# Tuning an antibody Fv against a DUF2533 protein

The target is a DUF2533 domain-containing protein from Bacillaceae.

Target sequence: MSVHKGISDQLRQKNREISLFIQLDKEREAAITAAVDRCEANEPFTTDRINELASQINELAKQGSIPTRTYVTNAMIEEYVQKRR

Starting Fv, numbered sequentially along each chain: VH: QVQLVQSGAEVKKPGSSVKVSCKASGGSFSDYAYSWVRQAPGQGLEYLGEVILFLDTTNYNKKFKGRVTITADKSTSTAYMELSSLRSEDTAVYYCARGPIAHLPFGDALGYWGQGTMVTVSS VL: DVVMTQSPLSLPVTLGQPASISCRSSQSVRRLFEPAALNWFQQRPGQSPRRLIYKGSTLDSGVPDRFSGSGSGTDFTLKISRVEAEDVGVYYCMQSFQLPLTFGQGTKLEIK

Predicted complex (target, then binder):
Amino acid sequence: MSVHKGISDQLRQKNREISLFIQLDKEREAAITAAVDRCEANEPFTTDRINELASQINELAKQGSIPTRTYVTNAMIEEYVQKRR
Amino acid sequence: QVQLVQSGAEVKKPGSSVKVSCKASGGSFSDYAYSWVRQAPGQGLEYLGEVILFLDTTNYNKKFKGRVTITADKSTSTAYMELSSLRSEDTAVYYCARGPIAHLPFGDALGYWGQGTMVTVSS
Amino acid sequence: DVVMTQSPLSLPVTLGQPASISCRSSQSVRRLFEPAALNWFQQRPGQSPRRLIYKGSTLDSGVPDRFSGSGSGTDFTLKISRVEAEDVGVYYCMQSFQLPLTFGQGTKLEIK
Repeated sequence: MSVHKGISDQLRQKNREISLFIQLDKEREAAITAAVDRCEANEPFTTDRINELASQINELAKQGSIPTRTYVTNAMIEEYVQKRR
Repeated sequence: QVQLVQSGAEVKKPGSSVKVSCKASGGSFSDYAYSWVRQAPGQGLEYLGEVILFLDTTNYNKKFKGRVTITADKSTSTAYMELSSLRSEDTAVYYCARGPIAHLPFGDALGYWGQGTMVTVSS
Repeated sequence: DVVMTQSPLSLPVTLGQPASISCRSSQSVRRLFEPAALNWFQQRPGQSPRRLIYKGSTLDSGVPDRFSGSGSGTDFTLKISRVEAEDVGVYYCMQSFQLPLTFGQGTKLEIK
């Protein structure tokens, strides 16, 4: 017979939200890296995946202390790559 | 309105342990992380670790090699830091500080501080 | 661990004049296109630290706007546009990008 976990349910919900944020944020970082790498290689790239992930993160951020993430444009990627020269 | 009130000064002998308390008021205790930072006399600030109540986790600075134990009691809204195997170089003011999640790049770390607790380790 | 290096370590200033404190991290404390996880604290004599700035440049509540923060992923600056007597104390930068949290050595600001 399992013991009921009464008052910790709110903490478990916050834990799930933080875990989802961590996963989404990791995927967003990987997508930024991929876009930068393609830009450096003069290959076509988009920021669509980056911004889809940012949108999901920003939706979570409405509910707590999770930070928001900036939307990224192609110009921002291009400018960053230029400045690294 | 948010207050972190720490326990009083302690004088300890080498090899013993000290447990410092940090009572939070003016908000929901379980919604935050509570970090511990120390400052040796005339020296800078050093992070010891934290408890993150809404994640039910703790994190420790490995520099202390397991000598630090951080806990919390929700019924009294109190966080605790225990330092064992005390040495003279552990003489410092110990602070508690509040933030949502100190290890994420939230930029909202250590926004509220307790008054500090002097711990003196002498023979 | 991320090493935070402040300069100068001692900063005597004339009342009413500007002051500037530098902080450098051993690695980036900023994700690309996001604010830096860089914080500034003031510790007045005999008091607990007080946060002045977070996210590199965001003023904390109740902090006078004569304080400002700027910087990149590794090089950060705290500025006080006009130093007042109440600004005497030690200033620390801290990165909250990864654990353990690490502080700079501190900059002692004094009125000369």

Every structure and outcome below is computed, and none has been confirmed by experiment.

## Trial 1: Heavy-chain Ala102Leu

Heavy-chain Ala102Leu is predicted to make the antibody bind far more strongly than its parent, the starting design. Alanine at this CDR-H3 position has no consistent contact, whereas leucine reaches the target's Phe21, Ile66 and Pro67. Covering that hydrophobic patch probably explains the gain, although the binding pose also shifts. This variant becomes the parent.

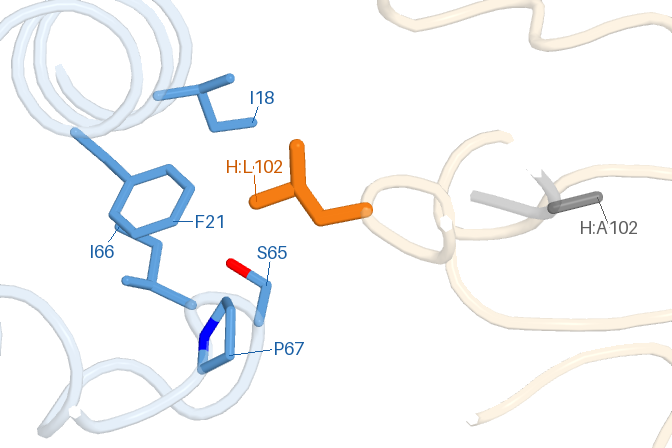
Heavy-chain Ala102Leu near target Phe21, Ile66 and Pro67, with the old binder laid onto the new pose (old side chain gray, new orange, target residues blue). Here and below, any dashes link polar atoms that lie close in one sampled model; the text follows the consensus of the predictions, so the two can differ.

## Trial 2: Light-chain Glu34Trp

Consider light-chain Glu34Trp, which greatly worsens modelled binding. This CDR-L1 glutamate forms salt bridges with the target's Arg28 and Arg69, despite lying near its acidic Asp25 and Glu29. Tryptophan rests against target Pro67 and Arg69, but its bulk apparently cannot make up for the lost charge pairing.

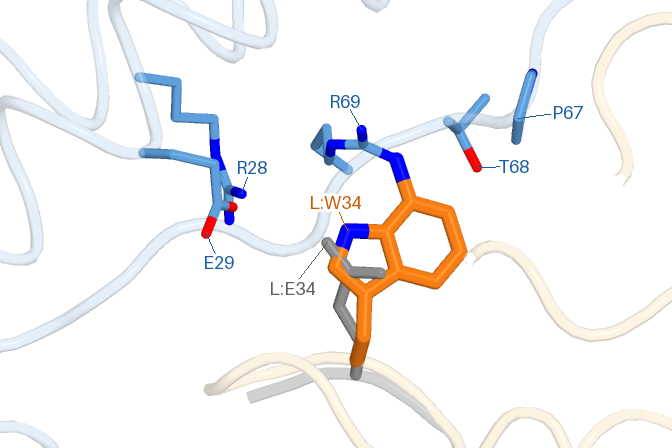
Light-chain Glu34Trp beside target Arg28, Pro67 and Arg69.

## Trial 3: Heavy-chain Leu102Ser, light-chain Phe33Arg

For heavy-chain Leu102Ser with light-chain Phe33Arg, the predicted call is far worse. In the parent, the leucine covers the patch around target Phe21, while the phenylalanine nestles among target Ile32, Val72, Met76, Ile77 and Tyr80. The variant cannot be placed reliably, so its contacts are unknown. Polar side chains plausibly suit neither patch, but their effects cannot be separated.

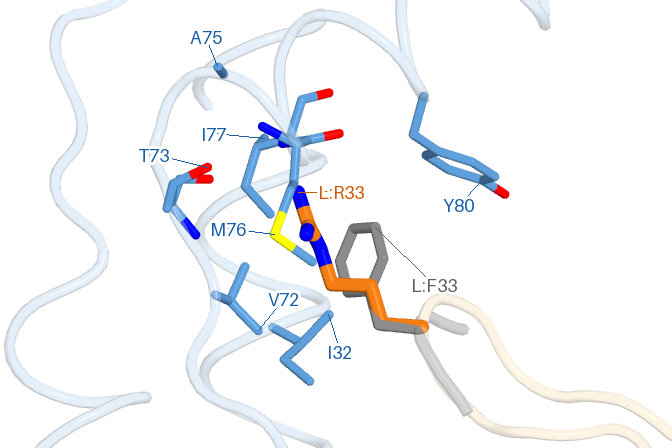
Light-chain Phe33Arg, laid onto the parent's pose, near target Ile32, Val72, Met76 and Tyr80.

## Trial 4: Light-chain Arg31Tyr

Set against the parent, the light-chain Arg31Tyr variant has far inferior predicted binding. Arginine forms salt bridges with the target's Asp25 and Glu29. Tyrosine still touches that glutamate but has no charge to offer, which suggests that this acidic stretch of helix prefers a positive partner.

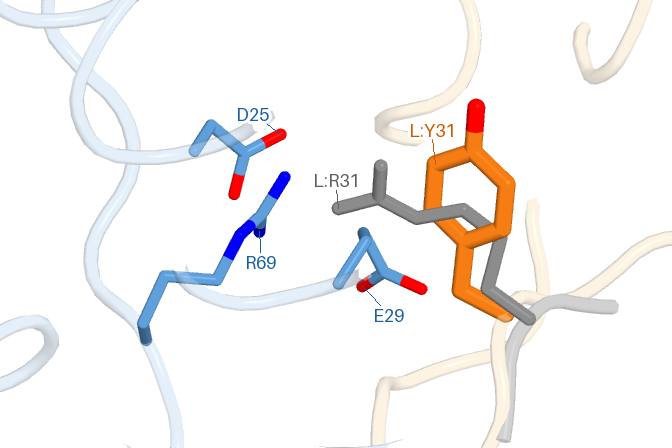
Light-chain Arg31Tyr with target Asp25, Glu29 and Arg69.

## Trial 5: Heavy-chain Asp31Glu

Heavy-chain Asp31Glu is expected to leave the antibody about as potent a binder as its parent. Either acid at this CDR-H1 position forms a salt bridge with target Lys14. The longer glutamate also lies against the lysine, to no evident benefit, and aspartate stays.

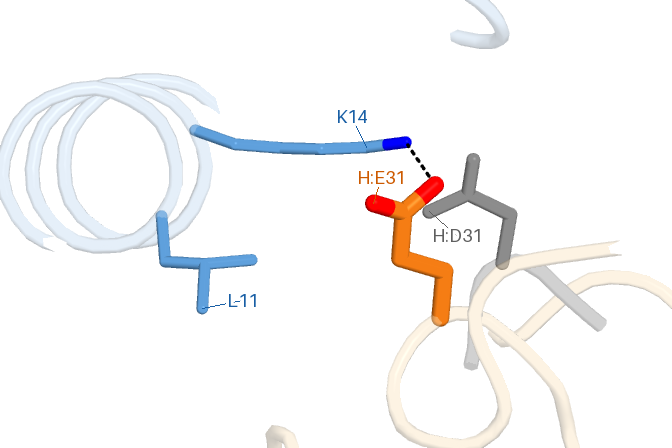
Heavy-chain Asp31Glu beside target Leu11 and Lys14.

## Trial 6: Light-chain Glu34Lys

Take light-chain Glu34Lys, which sharply weakens predicted binding. No trustworthy pose emerges, but the substitution puts a positive charge where glutamate pairs with the target's Arg28 and Arg69, so repulsion is a likely cause. Together with the tryptophan result, this argues for an acid here.

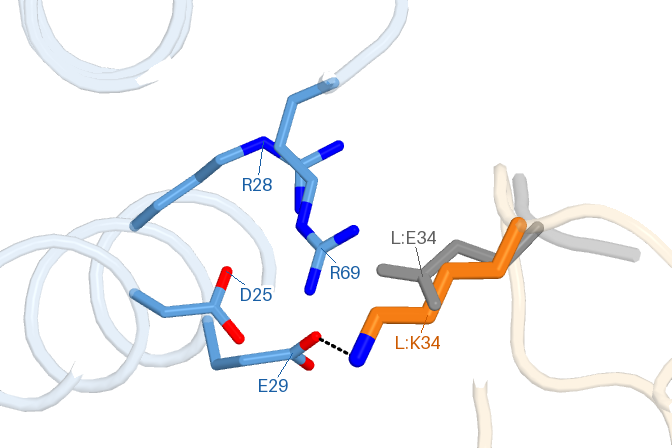
Light-chain Glu34Lys with target Asp25, Arg28, Glu29 and Arg69.

## Trial 7: Heavy-chain Phe106Asn, light-chain Phe33Trp

On heavy-chain Phe106Asn plus light-chain Phe33Trp, the computed verdict is worse. Asparagine gives up the ring's contact with target Phe21, keeps Pro67 and hydrogen-bonds to Arg69. Tryptophan picks up target Thr70 but loses Ile32 and Tyr80, perhaps because the larger ring fits that patch less well. Either substitution could be responsible.

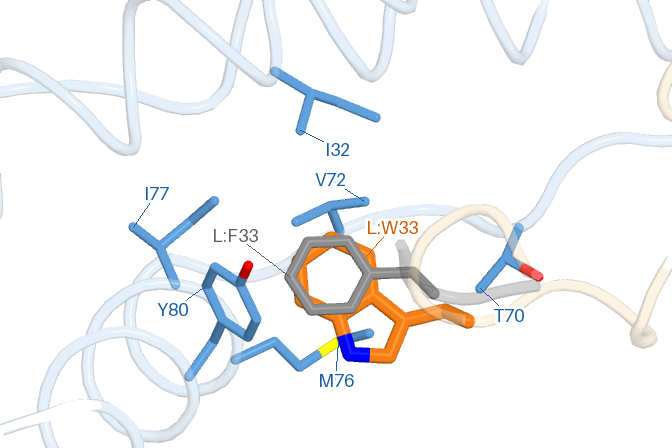
Light-chain Phe33Trp among target Ile32, Thr70, Met76 and Tyr80.

## Trial 8: Heavy-chain Phe54Leu and Phe106Gly

When heavy-chain Phe54Leu with Phe106Gly is compared with the parent, modelled binding is about the same. In CDR-H2, leucine keeps contact with target Lys14 but lets go of Asn15 and Ile18. Glycine loses the ring's contacts with target Phe21, Pro67 and Arg69. Neither ring seems essential, though new light-chain hydrogen bonds to target Thr70 may compensate. The parent is kept.

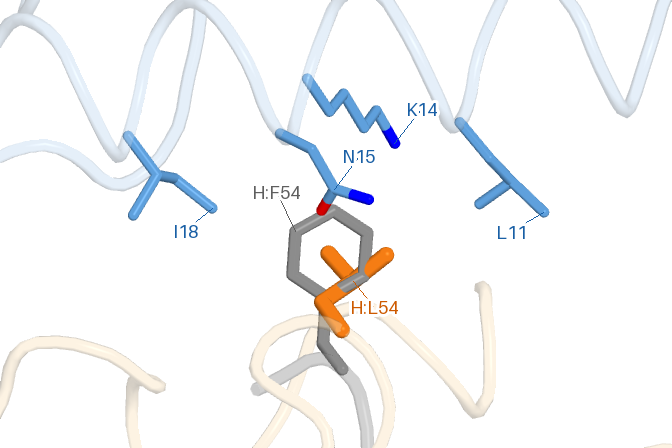
Heavy-chain Phe54Leu facing target Leu11, Lys14, Asn15 and Ile18.

## Trial 9: Light-chain Arg31Ser

Light-chain Arg31Ser is predicted to render the antibody a weaker binder than its parent. The short serine makes no lasting contact, and the salt bridges to target Asp25 and Glu29 disappear. As with tyrosine, the missing positive charge is the simplest explanation.

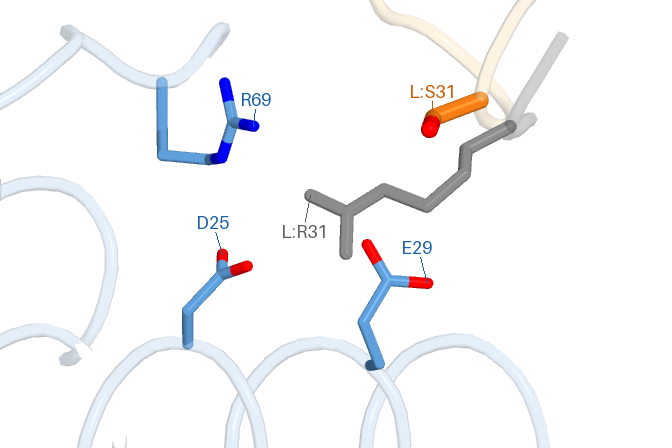
Light-chain Arg31Ser near target Asp25, Glu29 and Arg69.

## Trial 10: Heavy-chain Leu102His

Consider heavy-chain Leu102His, which makes computed binding much worse. Histidine still meets the target's Phe21 and Pro67 but loses Ile66. A flat, polar ring is probably a poor replacement for leucine's branched hydrocarbon on this greasy surface.

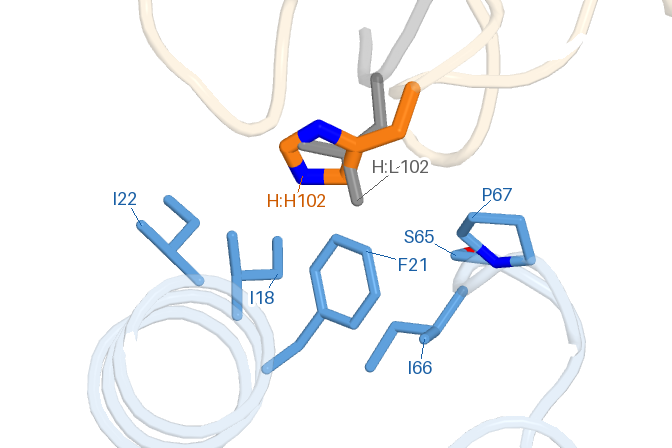
Heavy-chain Leu102His beside target Phe21, Ile66 and Pro67.

## Trial 11: Heavy-chain Pro100Asn and Phe106Gly

For heavy-chain Pro100Asn with Phe106Gly, the predicted call is worse. The proline has no stable target contact, and asparagine only grazes target Ser65. Glycine just brushes target Pro67 and Arg69, where the ring rests in the parent. Since that glycine is tolerated in trial 8, suspicion falls on losing a proline that may stiffen CDR-H3, but Pro100Asn is not tested alone.

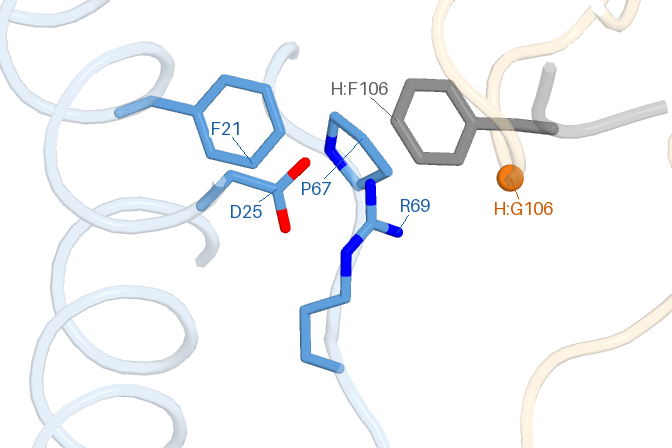
Heavy-chain Phe106Gly near target Phe21, Pro67 and Arg69.

## Trial 12: Heavy-chain Phe54Leu and Pro105Tyr

Set against the parent, the variant with heavy-chain Phe54Leu and Pro105Tyr shows superior predicted binding. Where proline makes no regular contact, tyrosine lies against the target's Phe21 and Ile22, and its backbone hydrogen-bonds to Arg69. Leucine keeps phenylalanine's contacts with target Lys14 and Ile18, adds Leu11 and makes a backbone hydrogen bond to Asn15.

Fuller coverage around target Phe21 is a plausible reason, although the credit belongs to the pair. Both substitutions enter the parent.

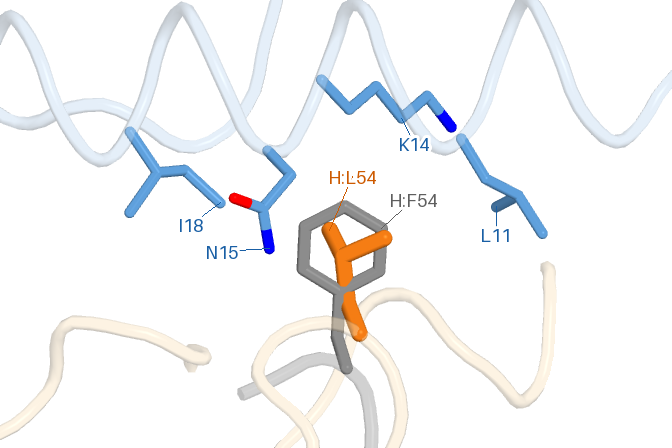
Heavy-chain Phe54Leu alongside target Leu11, Lys14, Asn15 and Ile18.

## Trial 13: Heavy-chain Leu102Asn, light-chain Phe33Tyr

Heavy-chain Leu102Asn with light-chain Phe33Tyr is expected to make binding far weaker than the parent's. The pose is too uncertain to read contacts from. Asparagine brings an amide to the hydrophobic surface around target Phe21, and tyrosine adds a hydroxyl to the ring that sits by target Val72 and Met76. Burying either polar group could be costly.

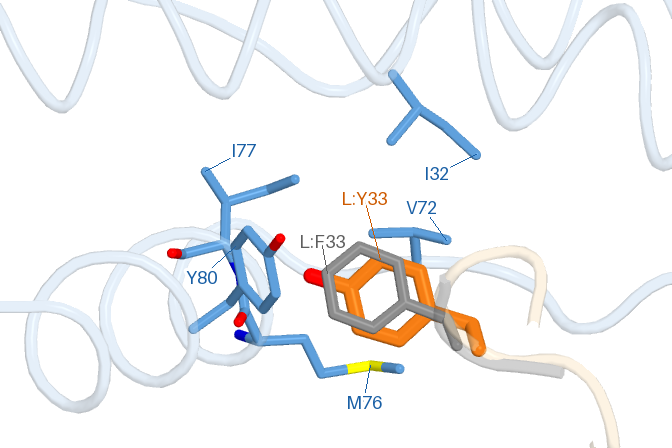
Light-chain Phe33Tyr with target Ile32, Val72, Met76, Ile77 and Tyr80.

## Trial 14: Heavy-chain Ala109Gly

Take heavy-chain Ala109Gly, which leaves modelled binding essentially unchanged. Neither residue engages the target from this CDR-H3 position, so the methyl group seems to matter little. The parent keeps its alanine.

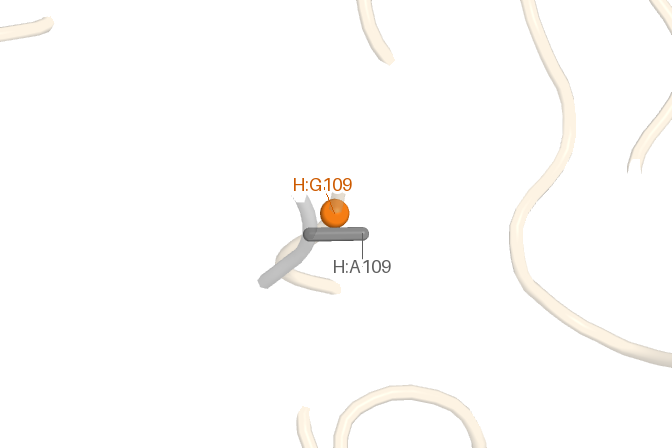
Heavy-chain Ala109Gly, with no target residue close enough to draw.

## Trial 15: Heavy-chain Tyr105Leu

On heavy-chain Tyr105Leu, the computed verdict is worse. Leucine preserves the contact with target Phe21 and the backbone hydrogen bond to Arg69, but both it and heavy-chain Leu102 lose touch with target Ile22. Heavy-chain Leu54 also sheds contacts. Tyrosine's longer reach appears to help seat the heavy chain along the helix.

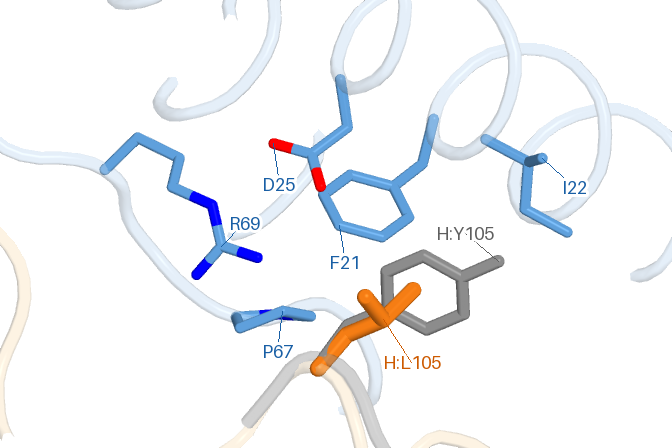
Heavy-chain Tyr105Leu beside target Phe21, Ile22 and Arg69.

## Trial 16: Heavy-chain Leu54Phe, light-chain Phe33Gln

Compared with the parent, heavy-chain Leu54Phe with light-chain Phe33Gln gives far inferior predicted binding. The restored heavy-chain phenylalanine touches the same target residues as leucine. Glutamine contacts target Thr70 and Met76 but abandons Ile32, Val72, Ile77 and Tyr80. That lost hydrophobic contact looks like the main cost, though this trial does not isolate it.

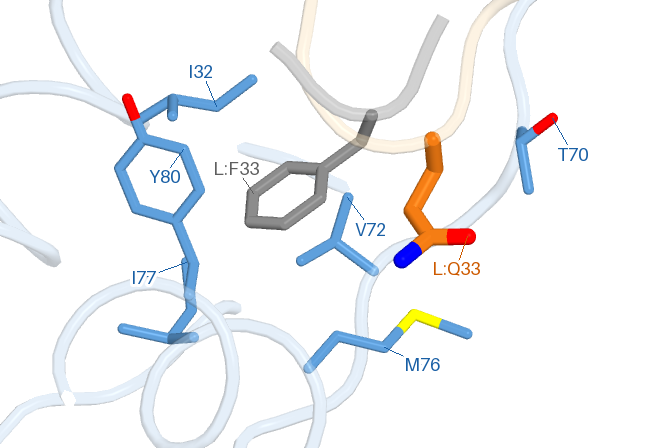
Light-chain Phe33Gln among target Ile32, Thr70, Met76 and Tyr80.

## Trial 17: Heavy-chain Leu54Arg and Leu102Gln

Heavy-chain Leu54Arg and Leu102Gln together are predicted to make the antibody a much less potent binder. Arginine still touches target Lys14 and Ile18, but brings a positive charge next to the lysine's own. Glutamine loses leucine's hold on the patch around target Phe21, a residue that heavy-chain Tyr105 also releases. Repulsion and lost burial may both contribute.

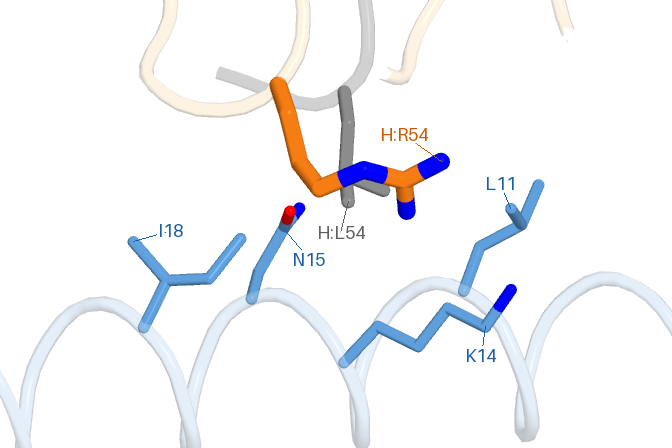
Heavy-chain Leu54Arg facing target Leu11, Lys14, Asn15 and Ile18.

## Trial 18: Heavy-chain Phe106Ser, light-chain Leu32Ile

Consider heavy-chain Phe106Ser with light-chain Leu32Ile, a pair that improves modelled binding. Serine keeps the ring's contact with target Pro67 while dropping Ile66. Isoleucine keeps leucine's contact with target Tyr80 and also reaches the target's own Ile32. Its different branching may fit that patch better, but the two contributions cannot be told apart. Both substitutions are carried forward.

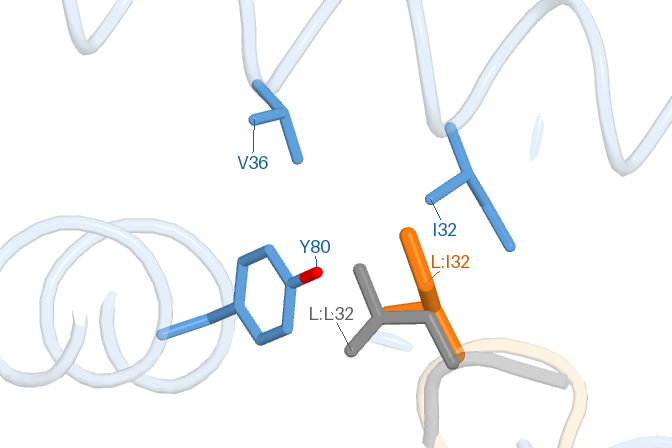
Light-chain Leu32Ile near target Ile32, Val36 and Tyr80.

## What this target wants from a binder

The best design carries heavy-chain Phe54Leu, Ala102Leu, Pro105Tyr and Phe106Ser, plus light-chain Leu32Ile. Its interface is modelled with confidence, and its predicted binding is far better than the starting design's.

Final sequence: VH: QVQLVQSGAEVKKPGSSVKVSCKASGGSFSDYAYSWVRQAPGQGLEYLGEVILLLDTTNYNKKFKGRVTITADKSTSTAYMELSSLRSEDTAVYYCARGPILHLYSGDALGYWGQGTMVTVSS VL: DVVMTQSPLSLPVTLGQPASISCRSSQSVRRIFEPAALNWFQQRPGQSPRRLIYKGSTLDSGVPDRFSGSGSGTDFTLKISRVEAEDVGVYYCMQSFQLPLTFGQGTKLEIK

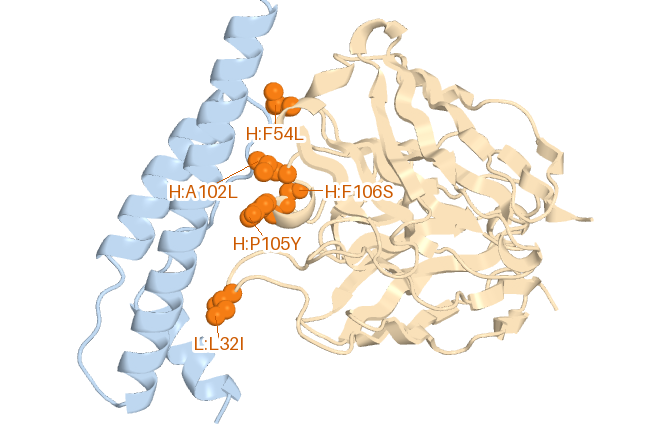
The final complex, with the target pale blue, the binder pale orange and side chains that differ from the start as orange spheres.

The predictions favor nonpolar cover for two hydrophobic patches. Around target Phe21, Ile22, Ile66 and Pro67, they favor leucine at heavy-chain 102, the clearest single gain, and tyrosine over leucine at heavy-chain 105. Around target Ile32, Val72, Met76, Ile77 and Tyr80, they favor phenylalanine at light-chain 33, with a branched hydrophobic neighbor at light-chain 32.

They also favor matched charges: light-chain Arg31 facing target Asp25, and light-chain Glu34 facing target Arg28. Either acid serves at heavy-chain 31, opposite target Lys14. There is more freedom at heavy-chain 54, where leucine and phenylalanine both appear workable, and at heavy-chain 106, which need not be aromatic.

The predictions argue against neutralizing light-chain 31 or 34, or reversing the charge at 34. Every variant with a polar residue at heavy-chain 102 fares far worse. Replacing light-chain Phe33 or heavy-chain Pro100, or placing arginine at heavy-chain 54, also looks best avoided, though that evidence comes only from paired substitutions.